# Nanobody mutations against a YhcH/YjgK/YiaL family protein

The target is a YhcH/YjgK/YiaL family protein from Enterobacterales.

Target sequence: LHTQPPDALRPEVHRQNVDVQFLVSGTELIGVAADSGDNVVHQELLAQRDILFYQDVADESWLTMQPGNFAVFFPQDVHRTACINQRPSEIRKVVVKIPLASFSA

Starting nanobody, numbered sequentially: QVQLVETGGGLVQPGGSLKLSCAASGSISDFLVVGWYRQAPGKQRELVATMSDYGSIYSEDSVKGRFTISRDNAKNTVYLQMNSLKPEDTAVYYCNALLDPDTGLQYWGQGTQVTVSS

Predicted complex (target, then binder):
Amino acid sequence: LHTQPPDALRPEVHRQNVDVQFLVSGTELIGVAADSGDNVVHQELLAQRDILFYQDVADESWLTMQPGNFAVFFPQDVHRTACINQRPSEIRKVVVKIPLASFSA
Amino acid sequence: QVQLVETGGGLVQPGGSLKLSCAASGSISDFLVVGWYRQAPGKQRELVATMSDYGSIYSEDSVKGRFTISRDNAKNTVYLQMNSLKPEDTAVYYCNALLDPDTGLQYWGQGTQVTVSS
Repeated sequence: LHTQPPDALRPEVHRQNVDVQFLVSGTELIGVAADSGDNVVHQELLAQRDILFYQDVADESWLTMQPGNFAVFFPQDVHRTACINQRPSEIRKVVVKIPLASFSA
Repeated sequence: QVQLVETGGGLVQPGGSLKLSCAASGSISDFLVVGWYRQAPGKQRELVATMSDYGSIYSEDSVKGRFTISRDNAKNTVYLQMNSLKPEDTAVYYCNALLDPDTGLQYWGQGTQVTVSS
């Protein structure tokens, strides 16, 4: 996976899963914001892949990810992953989706 | 499953032009980012030019002003117009479609050879 300019990527949320991401190699920036409920939907894929893409999001904070770092995104955490850190980079990451239902059982 | 097929490669003289095409089996308007990458012998694959689903373009510095990415959504085809070609542009050129940067869901074509030589 190659990183892209932040303005080429869309912020996203997951409604049924917690998203755990571990960076194995490369570097990326991740934009993060609380889901305000006011964001304009770009593409809705909740039934298919548990993804909602927004057109954009206000007030992003930026995580600089290095190998060995991990991040956890709950359903209210909007995230824009695979953003270029200074120059394009090939990244390898492990993504684990943890169903919210597993916390209730 | 999306298939990407590149065409338009070949042998060209320095200063010449080529236009690469990438035909997709699905609708390219559903891809977040489409683009062209190249790999020269003994080197890593590198980004050449990409286009977002709303038309924002990113190009590697060494090809800016010479290479132009475009697309035709009706034909499900992505193009790379290459002008003022140099011997260092010699590589296999690959088309890529990115659907989900979170999981890395993407598709690659098999590549088309571009050779710039006198």

All structures and effects on binding described here are computed predictions, not laboratory measurements.

## Mutant 1

Problem: The binder's CDR3 receives P101->L and Q106->M. P101 rests against target L9 and hydrogen-bonds through its backbone to target K93, while Q106 grazes target L1. How does this compare with the start?

Solution: It ranks far worse, with no reliable pose. Proline may brace the loop, but neither mutation is tested alone.

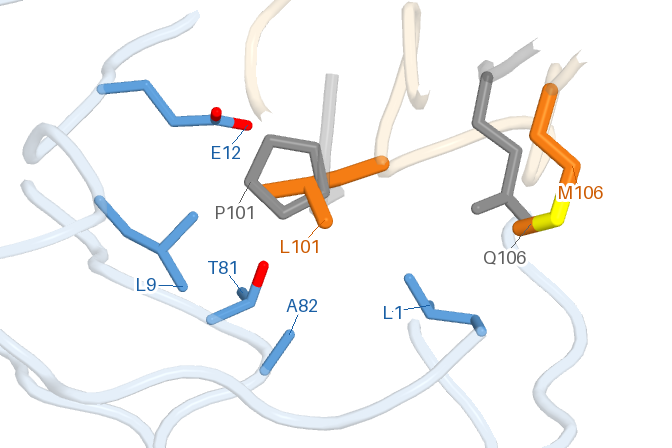
P101->L and Q106->M near target L1, L9 and E12, with old side chains gray, new ones orange and target residues blue. Throughout, dashed lines are the polar contacts of just the one model drawn; only those that persist from model to model count as bonds in the text.

## Mutant 2

Problem: Binder V33 in CDR1 touches target Q4, and L98 in CDR3 touches target L1. What do V33->Y and L98->M do?

Solution: Together they are predicted to destabilize the complex. Y33 adds target L9 and M98 keeps L1, so lost contacts are not the explanation. Crowding is possible.

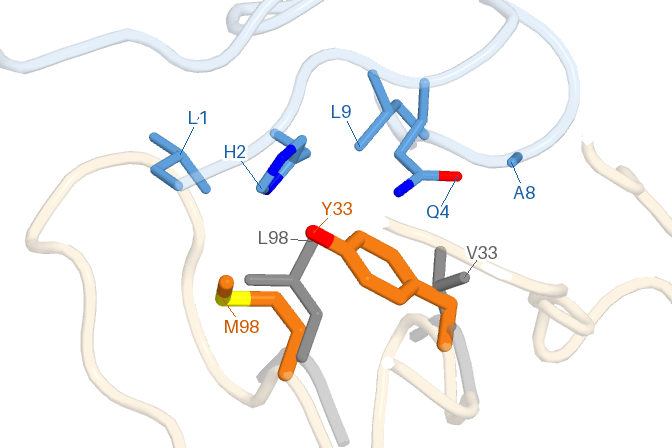
V33->Y and L98->M beside target L1, Q4 and L9.

## Mutant 3

Problem: Binder Y58 in CDR2 lies against target P5, I84 and P88. How does Y58->L fare?

Solution: The ranking holds about level, and the start remains the running best. L58 keeps only P5, suggesting that the ring's longer reach is dispensable.

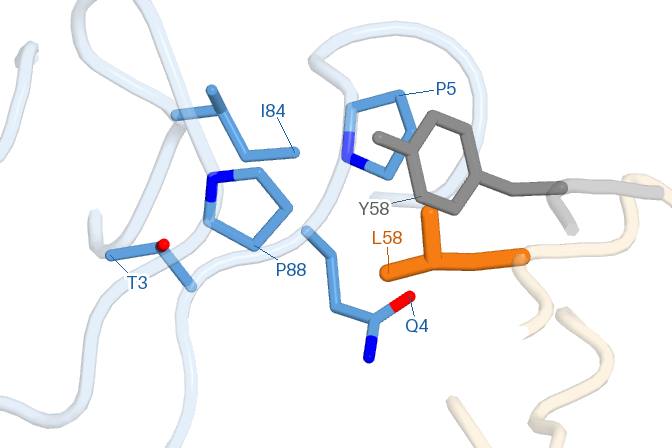
Y58->L with target P5, I84 and P88.

## Mutant 4

Problem: Binder D53 forms a salt bridge with target R10 and a hydrogen bond with H42, and L99 grazes target R49 and F53. Binder D102 pairs with target K97 and hydrogen-bonds to H14, Q21 and K93, despite nearby acidic E12 and D19. What follows from D53->E, L99->Q and D102->S?

Solution: The mutant ranks worse. E53 keeps its partners, Q99 makes no lasting contact, and S102 hydrogen-bonds only to target E12. Losing aspartate's polar network is a plausible cause.

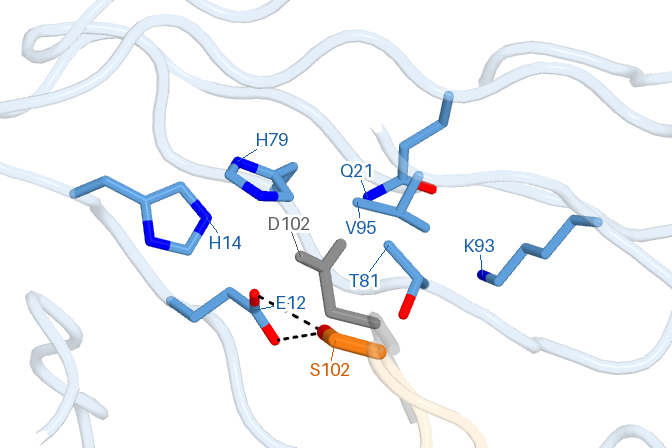
D102->S among target E12, H14, Q21 and K93.

## Mutant 5

Problem: Binder S52 in CDR2 sits against target A8. What is the effect of S52->Y?

Solution: It is predicted to destabilize the complex. Y52 keeps A8 and gains a hydrogen bond to target D7, so the contacts leave this unexplained. The site may favor a small residue.

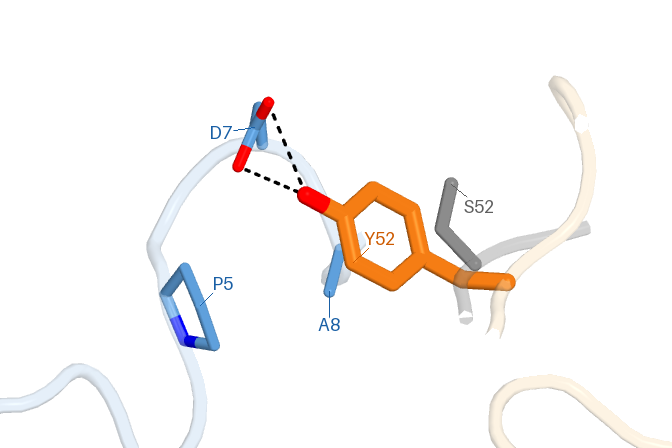
S52->Y beside target D7 and A8.

## Mutant 6

Problem: Binder L98 contacts target L1. How does L98->Y rank?

Solution: It falls far below the running best and yields no dependable pose. A rigid ring with a polar tip probably fits poorly where leucine meets leucine.

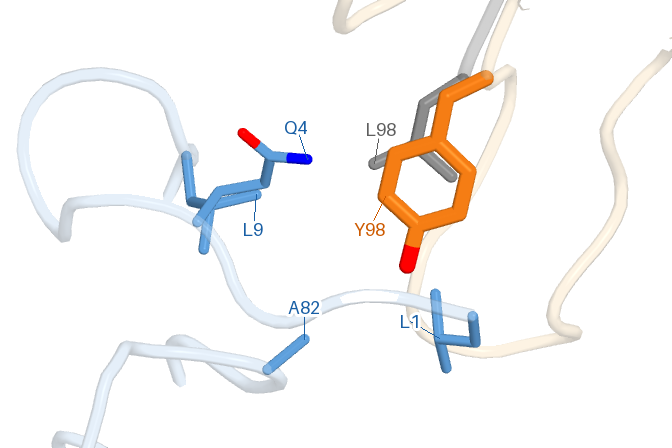
L98->Y near target L1, Q4 and L9.

## Mutant 7

Problem: Binder D102 bonds with target H14, Q21, K93 and K97, close to the like charges of E12 and D19. What does D102->W do?

Solution: This mutant ranks worse. W102 lies against target E12, H14, I51 and K97, but the polar bonds vanish. As with serine, removing the repulsion apparently does not repay that loss.

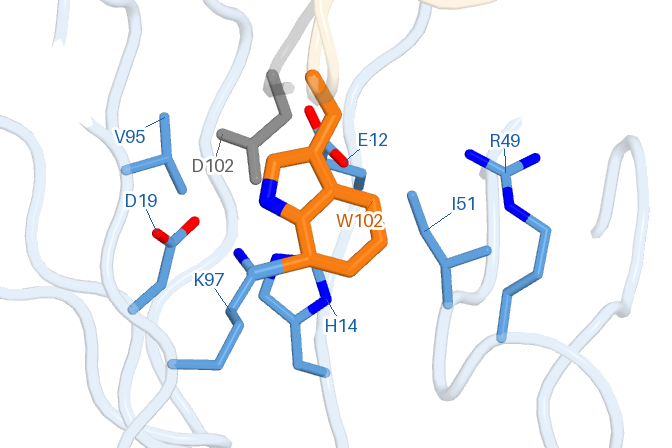
D102->W among target E12, H14, I51 and K97.

## Mutant 8

Problem: Binder G104 in CDR3 hardly reaches target L1. How does G104->M fare?

Solution: It is predicted to stabilize the complex and becomes the running best. M104 nestles against target L1 and K93, probably filling space that glycine leaves empty, although binder P101 loses target L9.

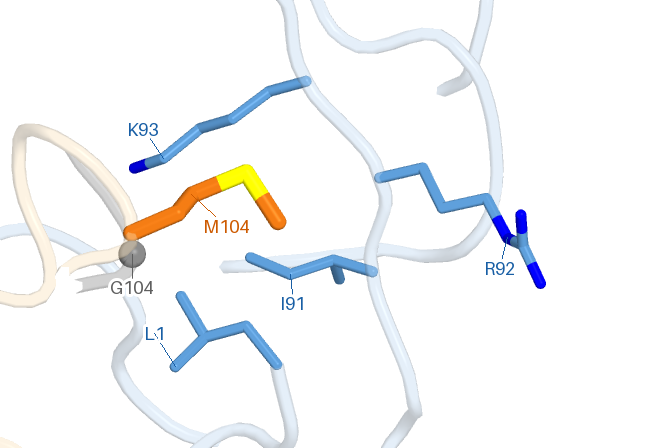
G104->M beside target L1 and K93.

## Mutant 9

Problem: Binder T50 in CDR2 hydrogen-bonds to target Q4. What happens with T50->Y?

Solution: The ranking drops sharply. Y50 meets target P5 and A8 without the Q4 bond, and binder Y58 loses target P5 and I84. The ring likely displaces its neighbor as well as removing a well-placed hydroxyl.

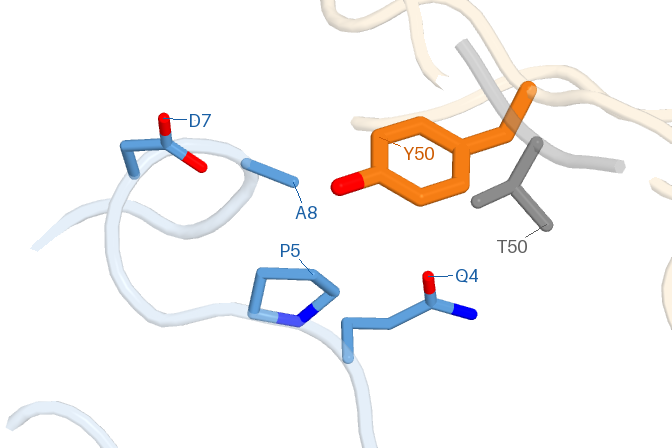
T50->Y with target Q4, P5 and A8.

## Mutant 10

Problem: Binder Y54 in CDR2 touches target D7 and hydrogen-bonds to its backbone, while M104 contacts target L1 and K93. What do Y54->I and M104->Q do?

Solution: They leave the ranking essentially unchanged and are not kept. I54 only brushes target D7 and R10. Q104 stays against K93 and trades L1 for a hydrogen bond to the K93 backbone, which may compensate.

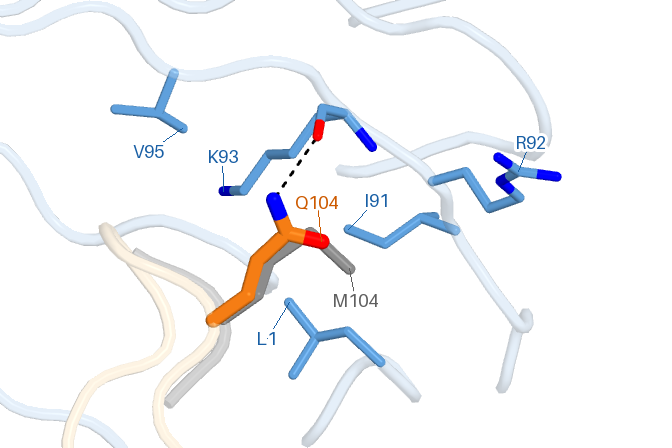
M104->Q beside target L1 and K93.

## Mutant 11

Problem: Binder L32 in CDR1 grazes target A8 and R10, and L105 in CDR3 grazes target R49. How do L32->M and L105->F rank?

Solution: The pair ranks better and is carried forward. M32 settles against target L9, R10 and F53, and F105 against R49. Flexible methionine can follow an uneven surface, and aromatic rings suit arginine, so either could contribute.

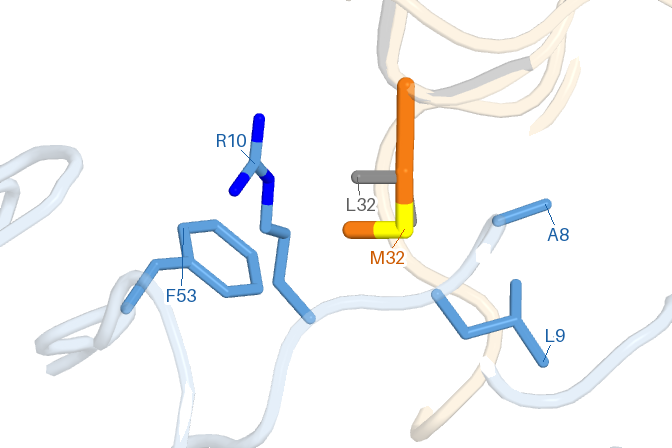
L32->M with target L9, R10 and F53.

## Mutant 12

Problem: Binder V33 touches target Q4 and A8, Y54 touches D7 and R10, and Y58 touches P5, I84 and P88. What results from V33->A, Y54->W and Y58->L?

Solution: A large destabilization of the complex is predicted. A33 loses steady contact, W54 preserves tyrosine's contacts, and L58 keeps only P5. Since Y58->L was neutral earlier, a gap at 33 is the leading suspect, though tryptophan's bulk could matter.

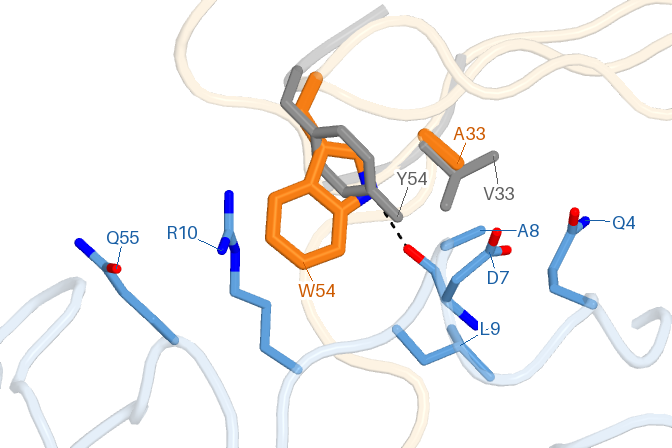
Y54->W and V33->A near target Q4, D7, A8 and R10.

## Mutant 13

Problem: Binder Y54 lies against target D7 and R10, hydrogen-bonding to the D7 backbone. What does Y54->M do alone?

Solution: It ranks about even with the running best, which stands. M54 contacts target A8 and R10, apparently making up for the lost bond.

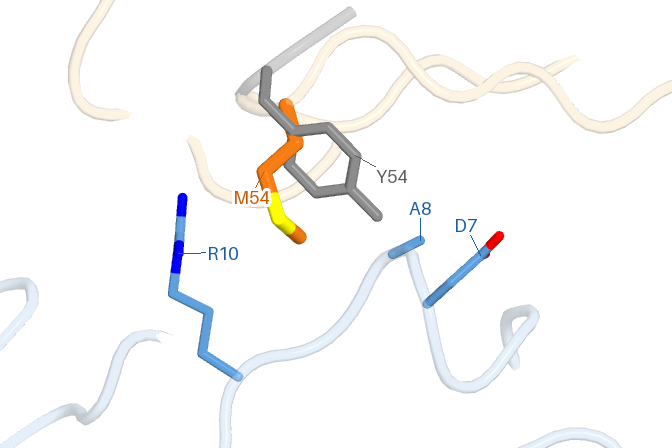
Y54->M beside target D7, A8 and R10.

## Mutant 14

Problem: Binder V33 contacts target Q4 and A8, while S56 in CDR2 skims target D7. How do V33->I and S56->N fare?

Solution: They rank far worse. I33 adds target L9 and N56 hydrogen-bonds to D7, but binder M32 loses target R10. Extra bulk at 33 may disturb nearby packing, although asparagine could share the blame.

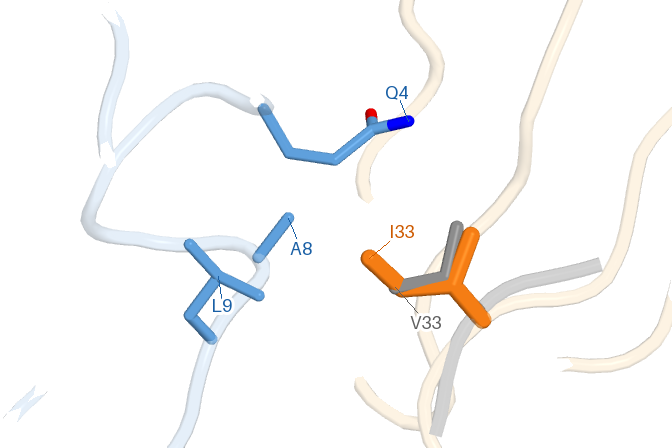
V33->I with target Q4, A8 and L9.

## Mutant 15

Problem: Binder Y54 touches target D7 and R10, S56 skims D7, and Y58 touches P5, I84 and P88. What comes of Y54->M, S56->I and Y58->L?

Solution: The combination is predicted to stabilize the complex and becomes the running best. M54 meets target A8 and R10, I56 covers D7 and A8, and L58 contacts P5 and P88. The mutations at 54 and 58 were each neutral earlier, which suggests that I56 helps or that these nonpolar residues work together.

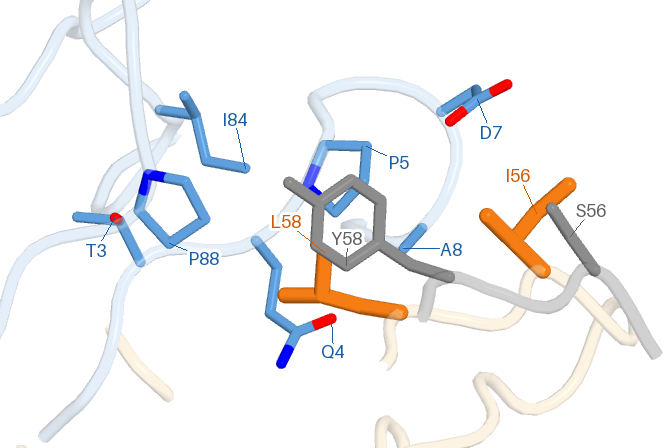
Y58->L and S56->I near target P5, D7, A8 and P88.

## Mutant 16

Problem: Binder S52 touches target A8, D53 bonds with target R10 and H42, and L98 contacts target L1. How do S52->L, D53->E and L98->R rank?

Solution: They rank far worse, and no trustworthy pose emerges. Bulk at 52 or a charge facing nonpolar L1 could be responsible, but the effects cannot be separated.

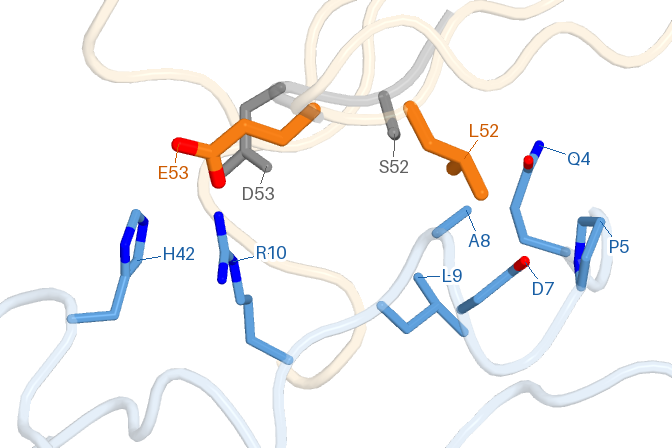
D53->E and S52->L laid onto the earlier design's pose, near target A8, R10 and H42.

## Mutant 17

Problem: Binder D30 in CDR1 grazes target Q43, L98 contacts L1, and L99 brushes R49 and F53. What do D30->N, L98->F and L99->M do?

Solution: The complex is predicted to be destabilized. F98 keeps L1, while N30 and M99 make no lasting contact. Binder D53 and P101 lose hydrogen bonds to target H42 and K93, perhaps because the loops shift.

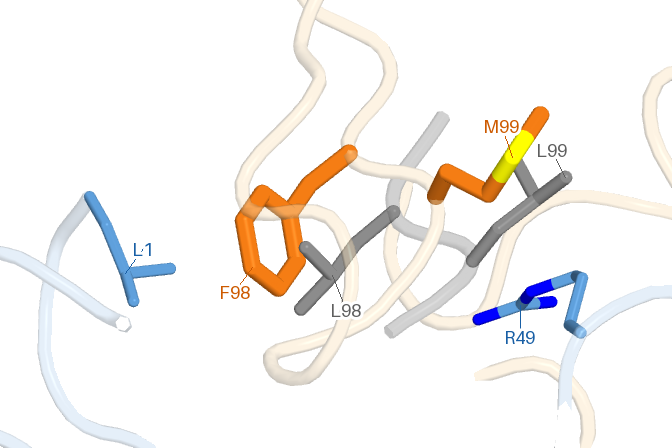
L98->F and L99->M near target L1 and R49.

## What the predictions favor

Mutant 15 is the overall best, ranking far above the start with a confidently predicted interface. It carries L32->M, Y54->M, S56->I, Y58->L, G104->M and L105->F.

Final sequence: QVQLVETGGGLVQPGGSLKLSCAASGSISDFMVVGWYRQAPGKQRELVATMSDMGIILSEDSVKGRFTISRDNAKNTVYLQMNSLKPEDTAVYYCNALLDPDTMFQYWGQGTQVTVSS

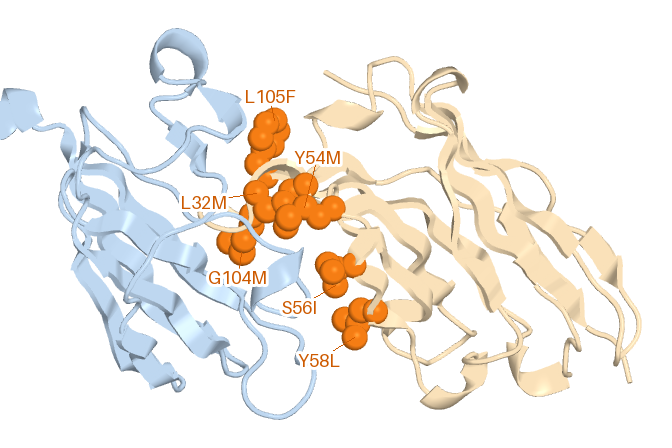
The final complex, with the target pale blue, the binder pale orange and side chains that differ from the start as orange spheres.

The predictions favor polar anchors surrounded by mostly nonpolar packing. The binder's anchors are T50 for target Q4, D53 for target R10 and H42, and D102 for target H14, Q21, H79 and K97. Binder P101 adds a backbone bond to target K93.

A long side chain at binder 104, against target L1 and K93, is the only single mutation to improve the ranking. Binder M32 and F105 are favored as a pair, as is the group M54, I56 and L58 along target P5, D7, A8 and R10. Positions 54 and 58 tolerate losing their rings.

The predictions argue against tyrosine at binder 50, 52 or 98, and against giving up D102. Every mutant replacing V33 or L98 also ranks worse, though usually alongside other mutations, so these medium-sized nonpolar residues appear best retained.